Target, a DUF3168 domain-containing protein from Pseudomonadota: MTNASFALQSAVFAALCADETMQSLVGVPPRLYDAVPPNPVFPYAVLGDGSETNAGTATEESSEHILTLTAWSQNGGHAESKSIADAIRFRLNNATLSLDGHALVDLRFVDCDYARQTDGETYSAKLRFRAVTEPI

Starting design, a 76-residue minibinder: QQRYERDPDTGSWFFYFEVLGQDVVLSELQFYVFYRFAVEEGMIDEDDSEEEVFDKLEEYLEEMMERARAREARRQ

The site combines a helical surface, including target F6, F13, A14, C17 and E20, with loop residues from V28 to P38. The binder's first helix lies against both, its strands meet the loop, and its second helix covers target V28 and P29 and reaches E20. All structures and outcomes here are computed rather than measured, so read every effect on binding as a prediction.

Round 1 changes the binder's D to N at position 7, Q to N at 30 and L to V at 61, and the design ranks about the same. The shorter N30 keeps a hydrogen bond to the target's L32 backbone, but loses the bond to P30 and the packing against L32 and Y33. V61 still meets target P29, and position 7 remains peripheral. The starting design stays the running best.

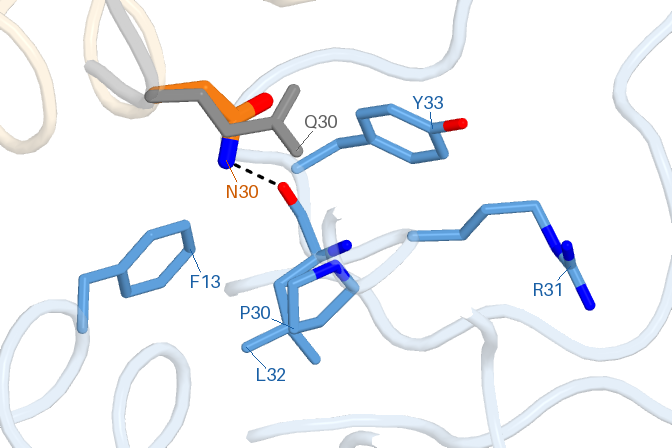
Q to N at position 30, old side chain gray and new orange, with target F13, P30, L32 and Y33 in blue. These views use one predicted model apiece and draw its polar contacts as dashes; the description keeps to bonds found in a majority of the models.

Round 2 combines F to N at position 14, V to A at 25 and R to K at 71. By the model, it is far less likely to bind. F14 covers target A35 through P38 and V25 rests against P37, and neither smaller replacement holds those contacts. K71 keeps the salt bridge to target E20 but not the hydrogen bond to Q23. Uncovering the nonpolar loop is a plausible cause, though the effects are mixed together.

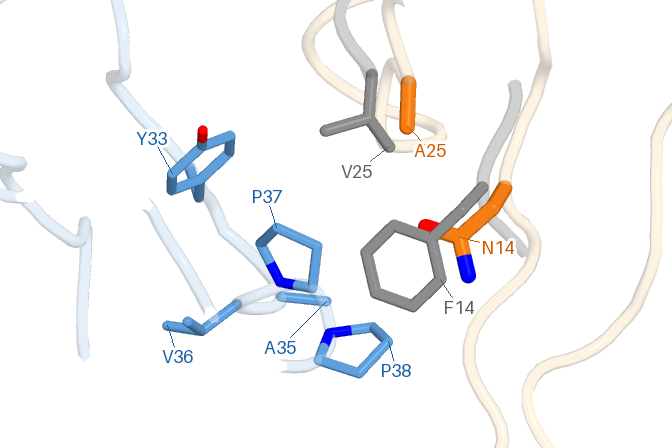
F to N at position 14 and V to A at 25, beside target A35 through P38.

Round 3 tries F to M at position 14 alone, which ranks worse. Methionine reaches only target A35, and binder L29 loses its backbone hydrogen bond to target D34. Being hydrophobic is apparently not enough: a broad ring seems to cover this proline-rich stretch better than a thin, flexible chain.

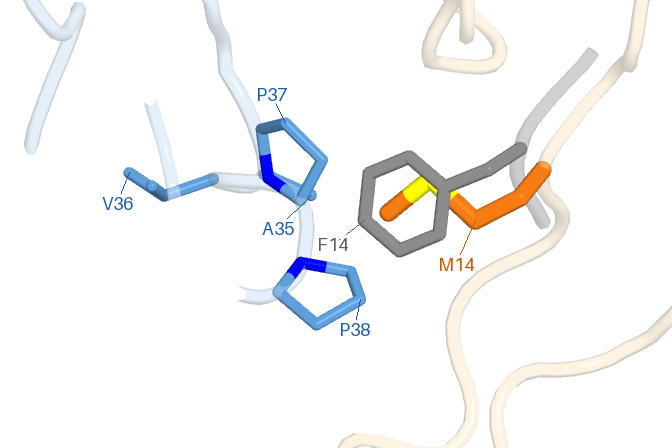
F to M at position 14, with target A35, V36, P37 and P38.

In round 4, T to S at position 10 leaves the ranking essentially unchanged. This binder loop position makes no lasting contact with the target as either residue.

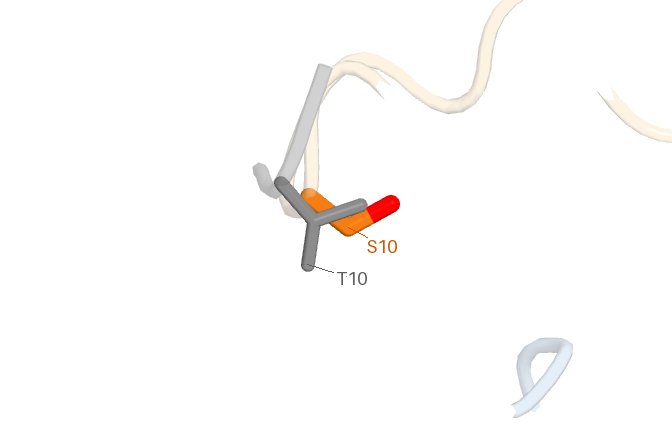
T to S at position 10, with no target residue close enough to draw.

Round 5 brings E to G at position 28, F to Y at 37 and L to M at 61. Together they are predicted to stabilize the complex, and this becomes the running best. At the start of the first helix, E28 only grazes target D34, whereas G28 makes a backbone hydrogen bond to it. Removing an acid beside an acid may ease that approach, though no variant isolates the effect. Y37 and M61 keep the existing contacts with target A14 and P29. Nearby, binder S27 gains a bond to the D34 backbone, L29 adds target S10, and Q30 trades target L32 and Y33 for C17.

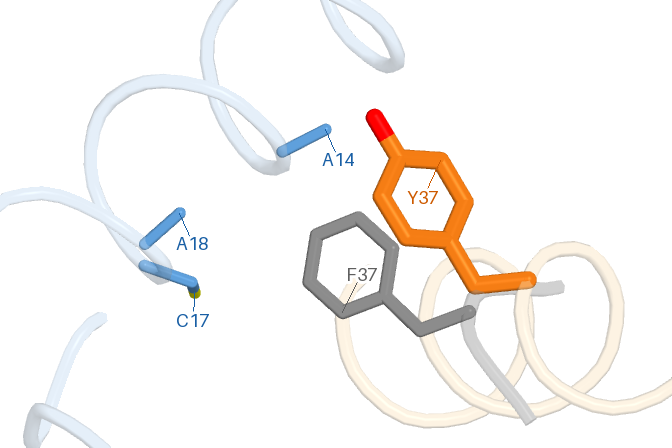
F to Y at position 37, near target A14, C17 and A18.

Round 6 tests L to R at position 26, L to N at 29 and R to L at 71, and ranks far worse. The model cannot place this binder reliably, so there are no new contacts to interpret. In the running best, L29 nestles among target F6, Q9, S10, F13 and D34, while R71 pairs with E20. Making the former polar and the latter uncharged could undermine both regions.

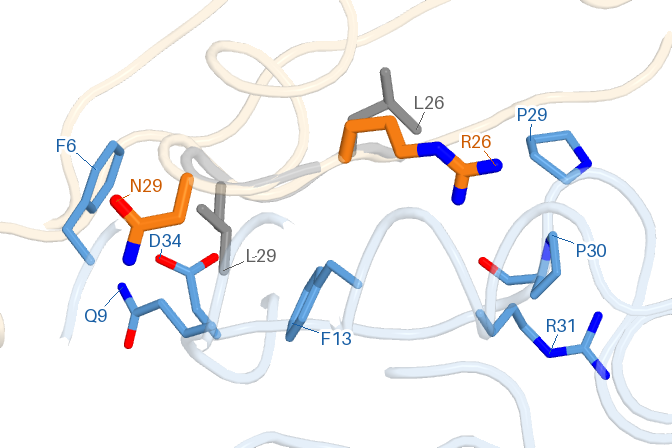
L to N at position 29 and L to R at 26, laid onto the earlier pose near target F6, F13, P29 and D34.

Round 7 makes L to K at position 26, L to V at 29 and M to L at 64. The set is predicted to destabilize the complex greatly. K26 gains contact with target P29, but the shorter V29 no longer reaches target F6 or S10. On the second helix, L64 leaves target P29 and only brushes V28. Both hydrophobic swaps look conservative, so reach and shape probably matter here.

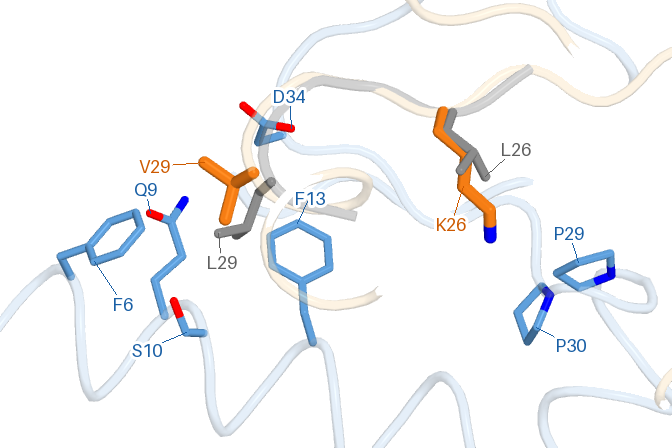
L to V at position 29 and L to K at 26, with target F6, F13, P29 and D34.

With Q to E at position 22, L to M at 29 and F to Y at 34, round 8 ranks level with the running best. M29 retains most of leucine's neighbors, including target F6 and F13, which suggests that a sufficiently long nonpolar chain can serve. Y34 meets target C17 and P29 as phenylalanine does, and position 22 gives up only a marginal contact.

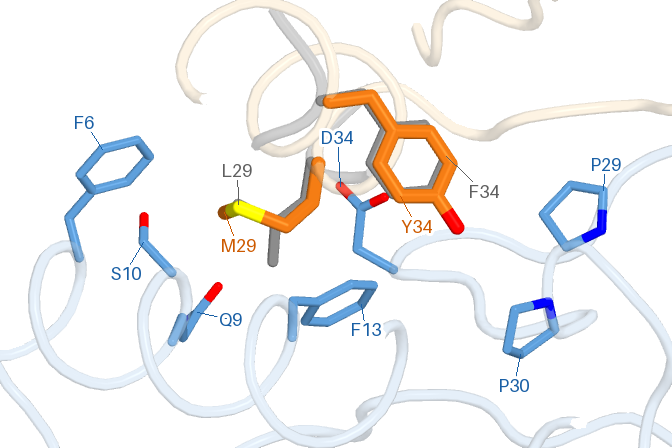
L to M at position 29 and F to Y at 34, among target F6, F13, P29 and D34.

Round 9 is a single replacement, M to F at position 64, and the model finds it much less likely to bind. The ring keeps target V28 and P29 and even adds Q23. However, binder Q30 and F34 both lose target C17, with Q30 returning to L32 and Y33. The rigid ring may disturb how the neighboring helix sits.

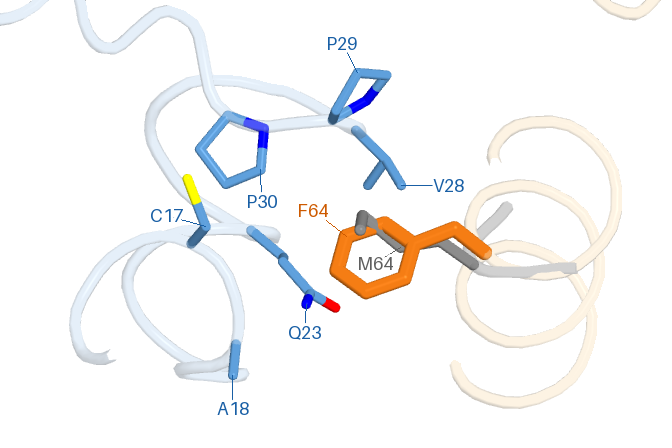
M to F at position 64, near target C17, Q23, V28 and P29.

Round 10 reverts Y to F at position 37, with no real change in rank. Either ring lies against target A14, so the hydroxyl seems dispensable and is unlikely to explain the gain in round 5. The running best keeps Y37.

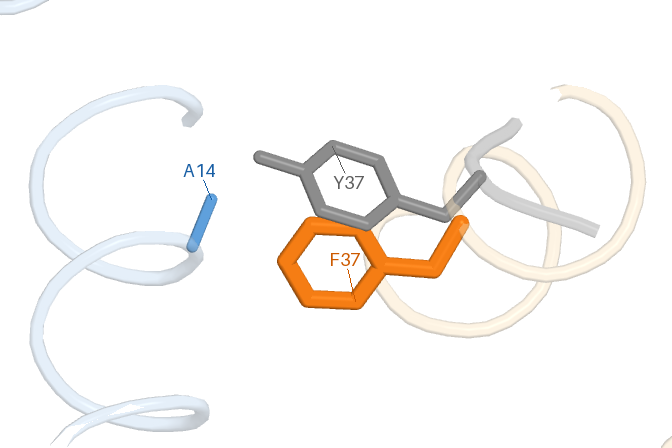
Y to F at position 37, beside target A14.

Round 11 reverses a charge, E to R at position 62, and binding is predicted to be about as likely as before. Neither side chain engages the target from this spot on the second helix.

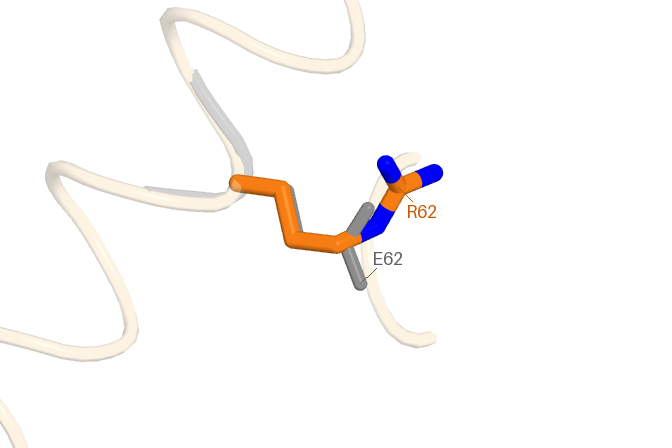
E to R at position 62, with no target residue within drawing range.

Round 12 introduces L to V at position 26, L to S at 29 and R to I at 71. It ranks far worse. S29 hydrogen-bonds to target Q9 and D34 but gives up F6 and S10, while I71 cannot form the salt bridge to target E20. V26 is out of contact, the binder shifts, and G28 loses its bond to target D34. The new polar bonds apparently do not repay the combined losses.

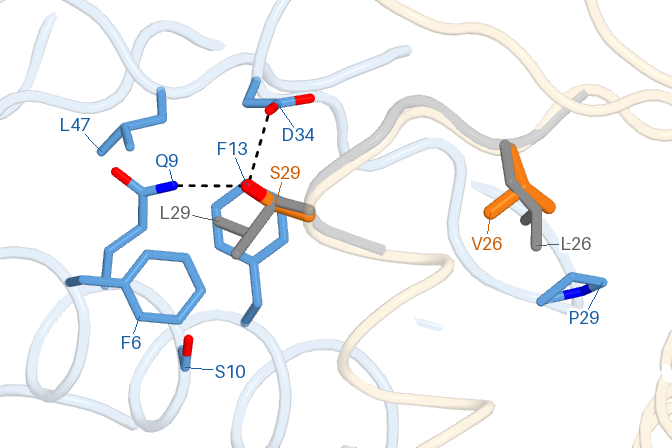
L to S at position 29 and L to V at 26, with target F6, Q9, F13, P29 and D34.

In round 13, G to S at position 28 is predicted to be neutral. The hydrogen bond to target D34 comes from the binder's backbone, and serine preserves it. Glycine itself therefore seems unnecessary, and a small, uncharged residue may be enough.

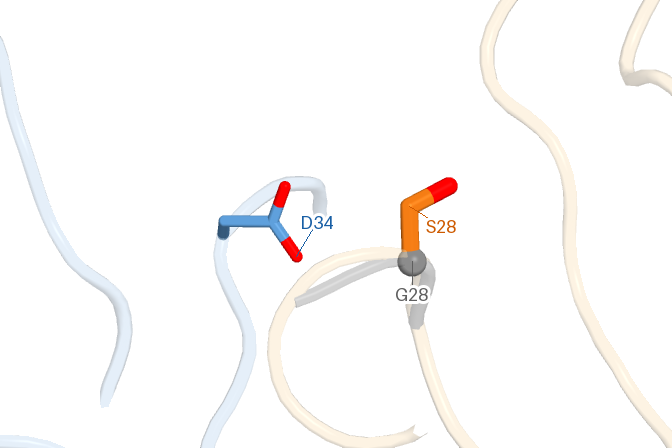
G to S at position 28, next to target D34.

Round 14, A to P at position 68, is predicted to destabilize the complex. Alanine sits against target V28, whereas proline only skims E20. Binder R71 also loses its packing against target E20 and its hydrogen bond to Q23. Proline lacks the backbone NH that a helix relies on, so local distortion is a reasonable explanation.

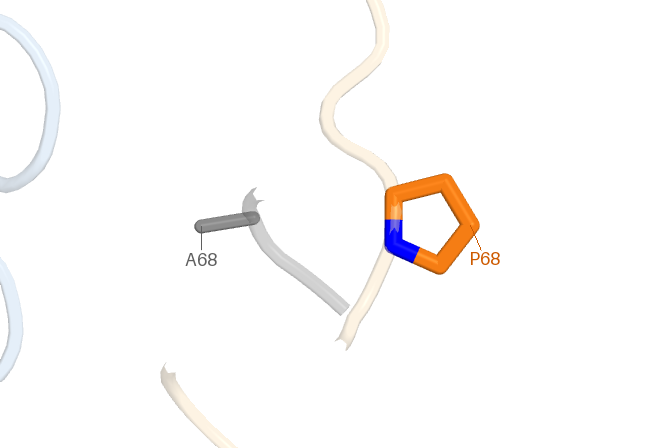
A to P at position 68, with the old binder laid onto the new pose and no target residue near enough to draw.

Round 15 changes S to E at position 27 and ranks about the same. Serine, on the third strand, touches target Y33 and hydrogen-bonds to D34. Glutamate extends the contacts to target A35, but brings its negative charge near D34, and binder G28 and L29 lose their backbone bonds to that residue. Gains and losses may cancel.

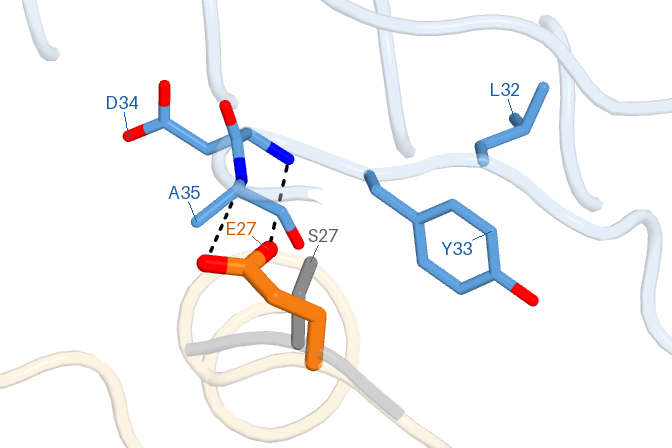
S to E at position 27, alongside target L32, Y33, D34 and A35.

Round 16 tries S to A at position 27, and the model finds it neither more nor less likely to bind. Alanine stays against target Y33 but drops serine's hydrogen bonds to D34. Those bonds seem to add little, perhaps because water can replace them.

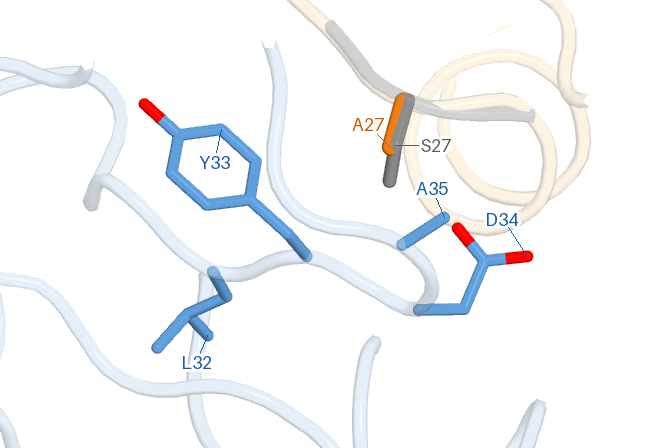
S to A at position 27, with target L32 through A35.

Round 17 makes M to W at position 64, and the design ranks worse. Tryptophan leaves target V28 and P29 for C17 and A18, while binder Q30 and F34 lose C17. Phenylalanine at 64 costs the same C17 contacts, supporting the idea that flexible methionine fits where aromatic bulk interferes with its neighbors.

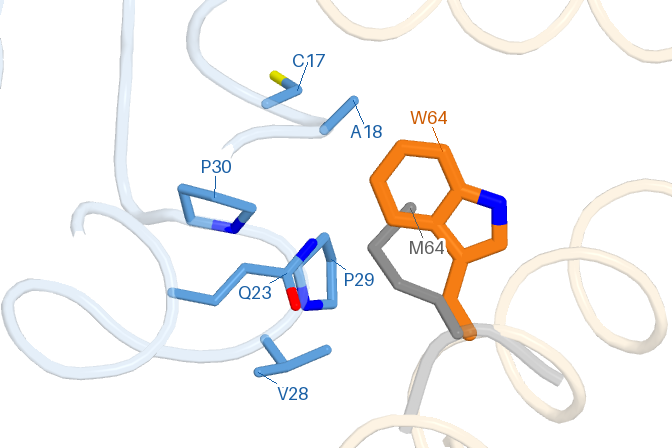
M to W at position 64, near target C17, A18, V28 and P29.

Round 18 combines M to I at position 65, A to F at 68 and R to T at 71. Predicted stability hardly moves. I65 keeps target V28, and F68 spreads from V28 onto Q23 and S24. T71 exchanges the salt bridge with target E20 for a hydrogen bond and loses Q23. Either the added packing compensates, or the salt bridge is not essential.

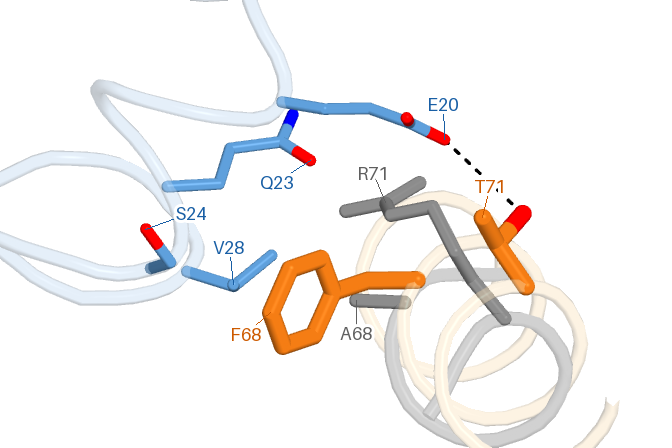
A to F at position 68 and R to T at 71, with target E20, Q23, S24 and V28.

Round 19 tests Q to T at position 30, which ranks better and becomes the running best. Glutamine touches target C17 and bonds to the P30 backbone, while threonine bonds to the L32 backbone instead. Binder M64 gains target Q23, and Y37 loses A14. A short hydroxyl side chain may reach the loop with less loss of flexibility. The bond alone does not explain the gain, since N30 also makes it in round 1, alongside other replacements, without improvement.

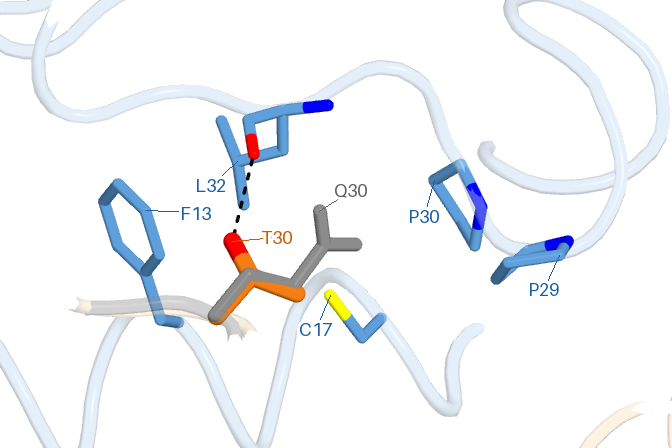
Q to T at position 30, among target F13, C17, P29, P30 and L32.

The best design overall is the one from round 19: QQRYERDPDTGSWFFYFEVLGQDVVLSGLTFYVFYRYAVEEGMIDEDDSEEEVFDKLEEYMEEMMERARAREARRQ

It carries E to G at position 28, Q to T at 30, F to Y at 37 and L to M at 61, and ranks far better than the start, with a confidently predicted interface.

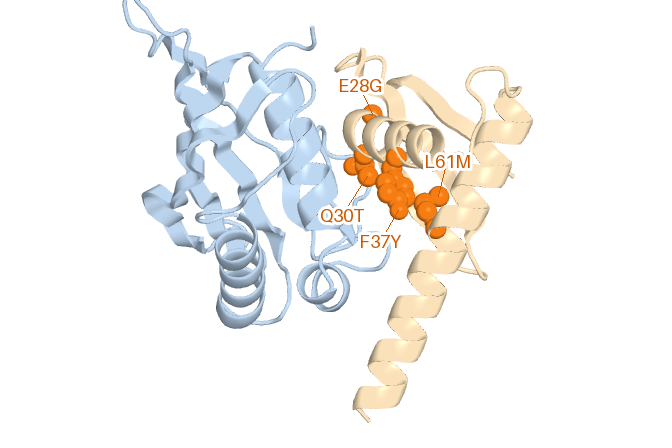
The final complex, target pale blue and binder pale orange, with side chains that differ from the start as orange spheres.

Against this target, the predictions favor well-fitted nonpolar side chains: an aromatic ring at binder position 14 over target A35 through P38, leucine or methionine at 29 against target F6 and F13, and methionine at 64 over target V28 and P29. They also favor a small, uncharged residue at 28, its backbone bonded to target D34, and threonine at 30, bonded to the target's L32 backbone. A polar partner for target E20 at position 71 looks sensible, though it is never tested alone. Binder positions 10, 27, 37 and 62 tolerate the replacements tried. The predictions argue against losing the ring at 14, aromatic bulk at 64 and proline at 68, and, on the evidence of combined replacements only, against short or polar side chains at 29.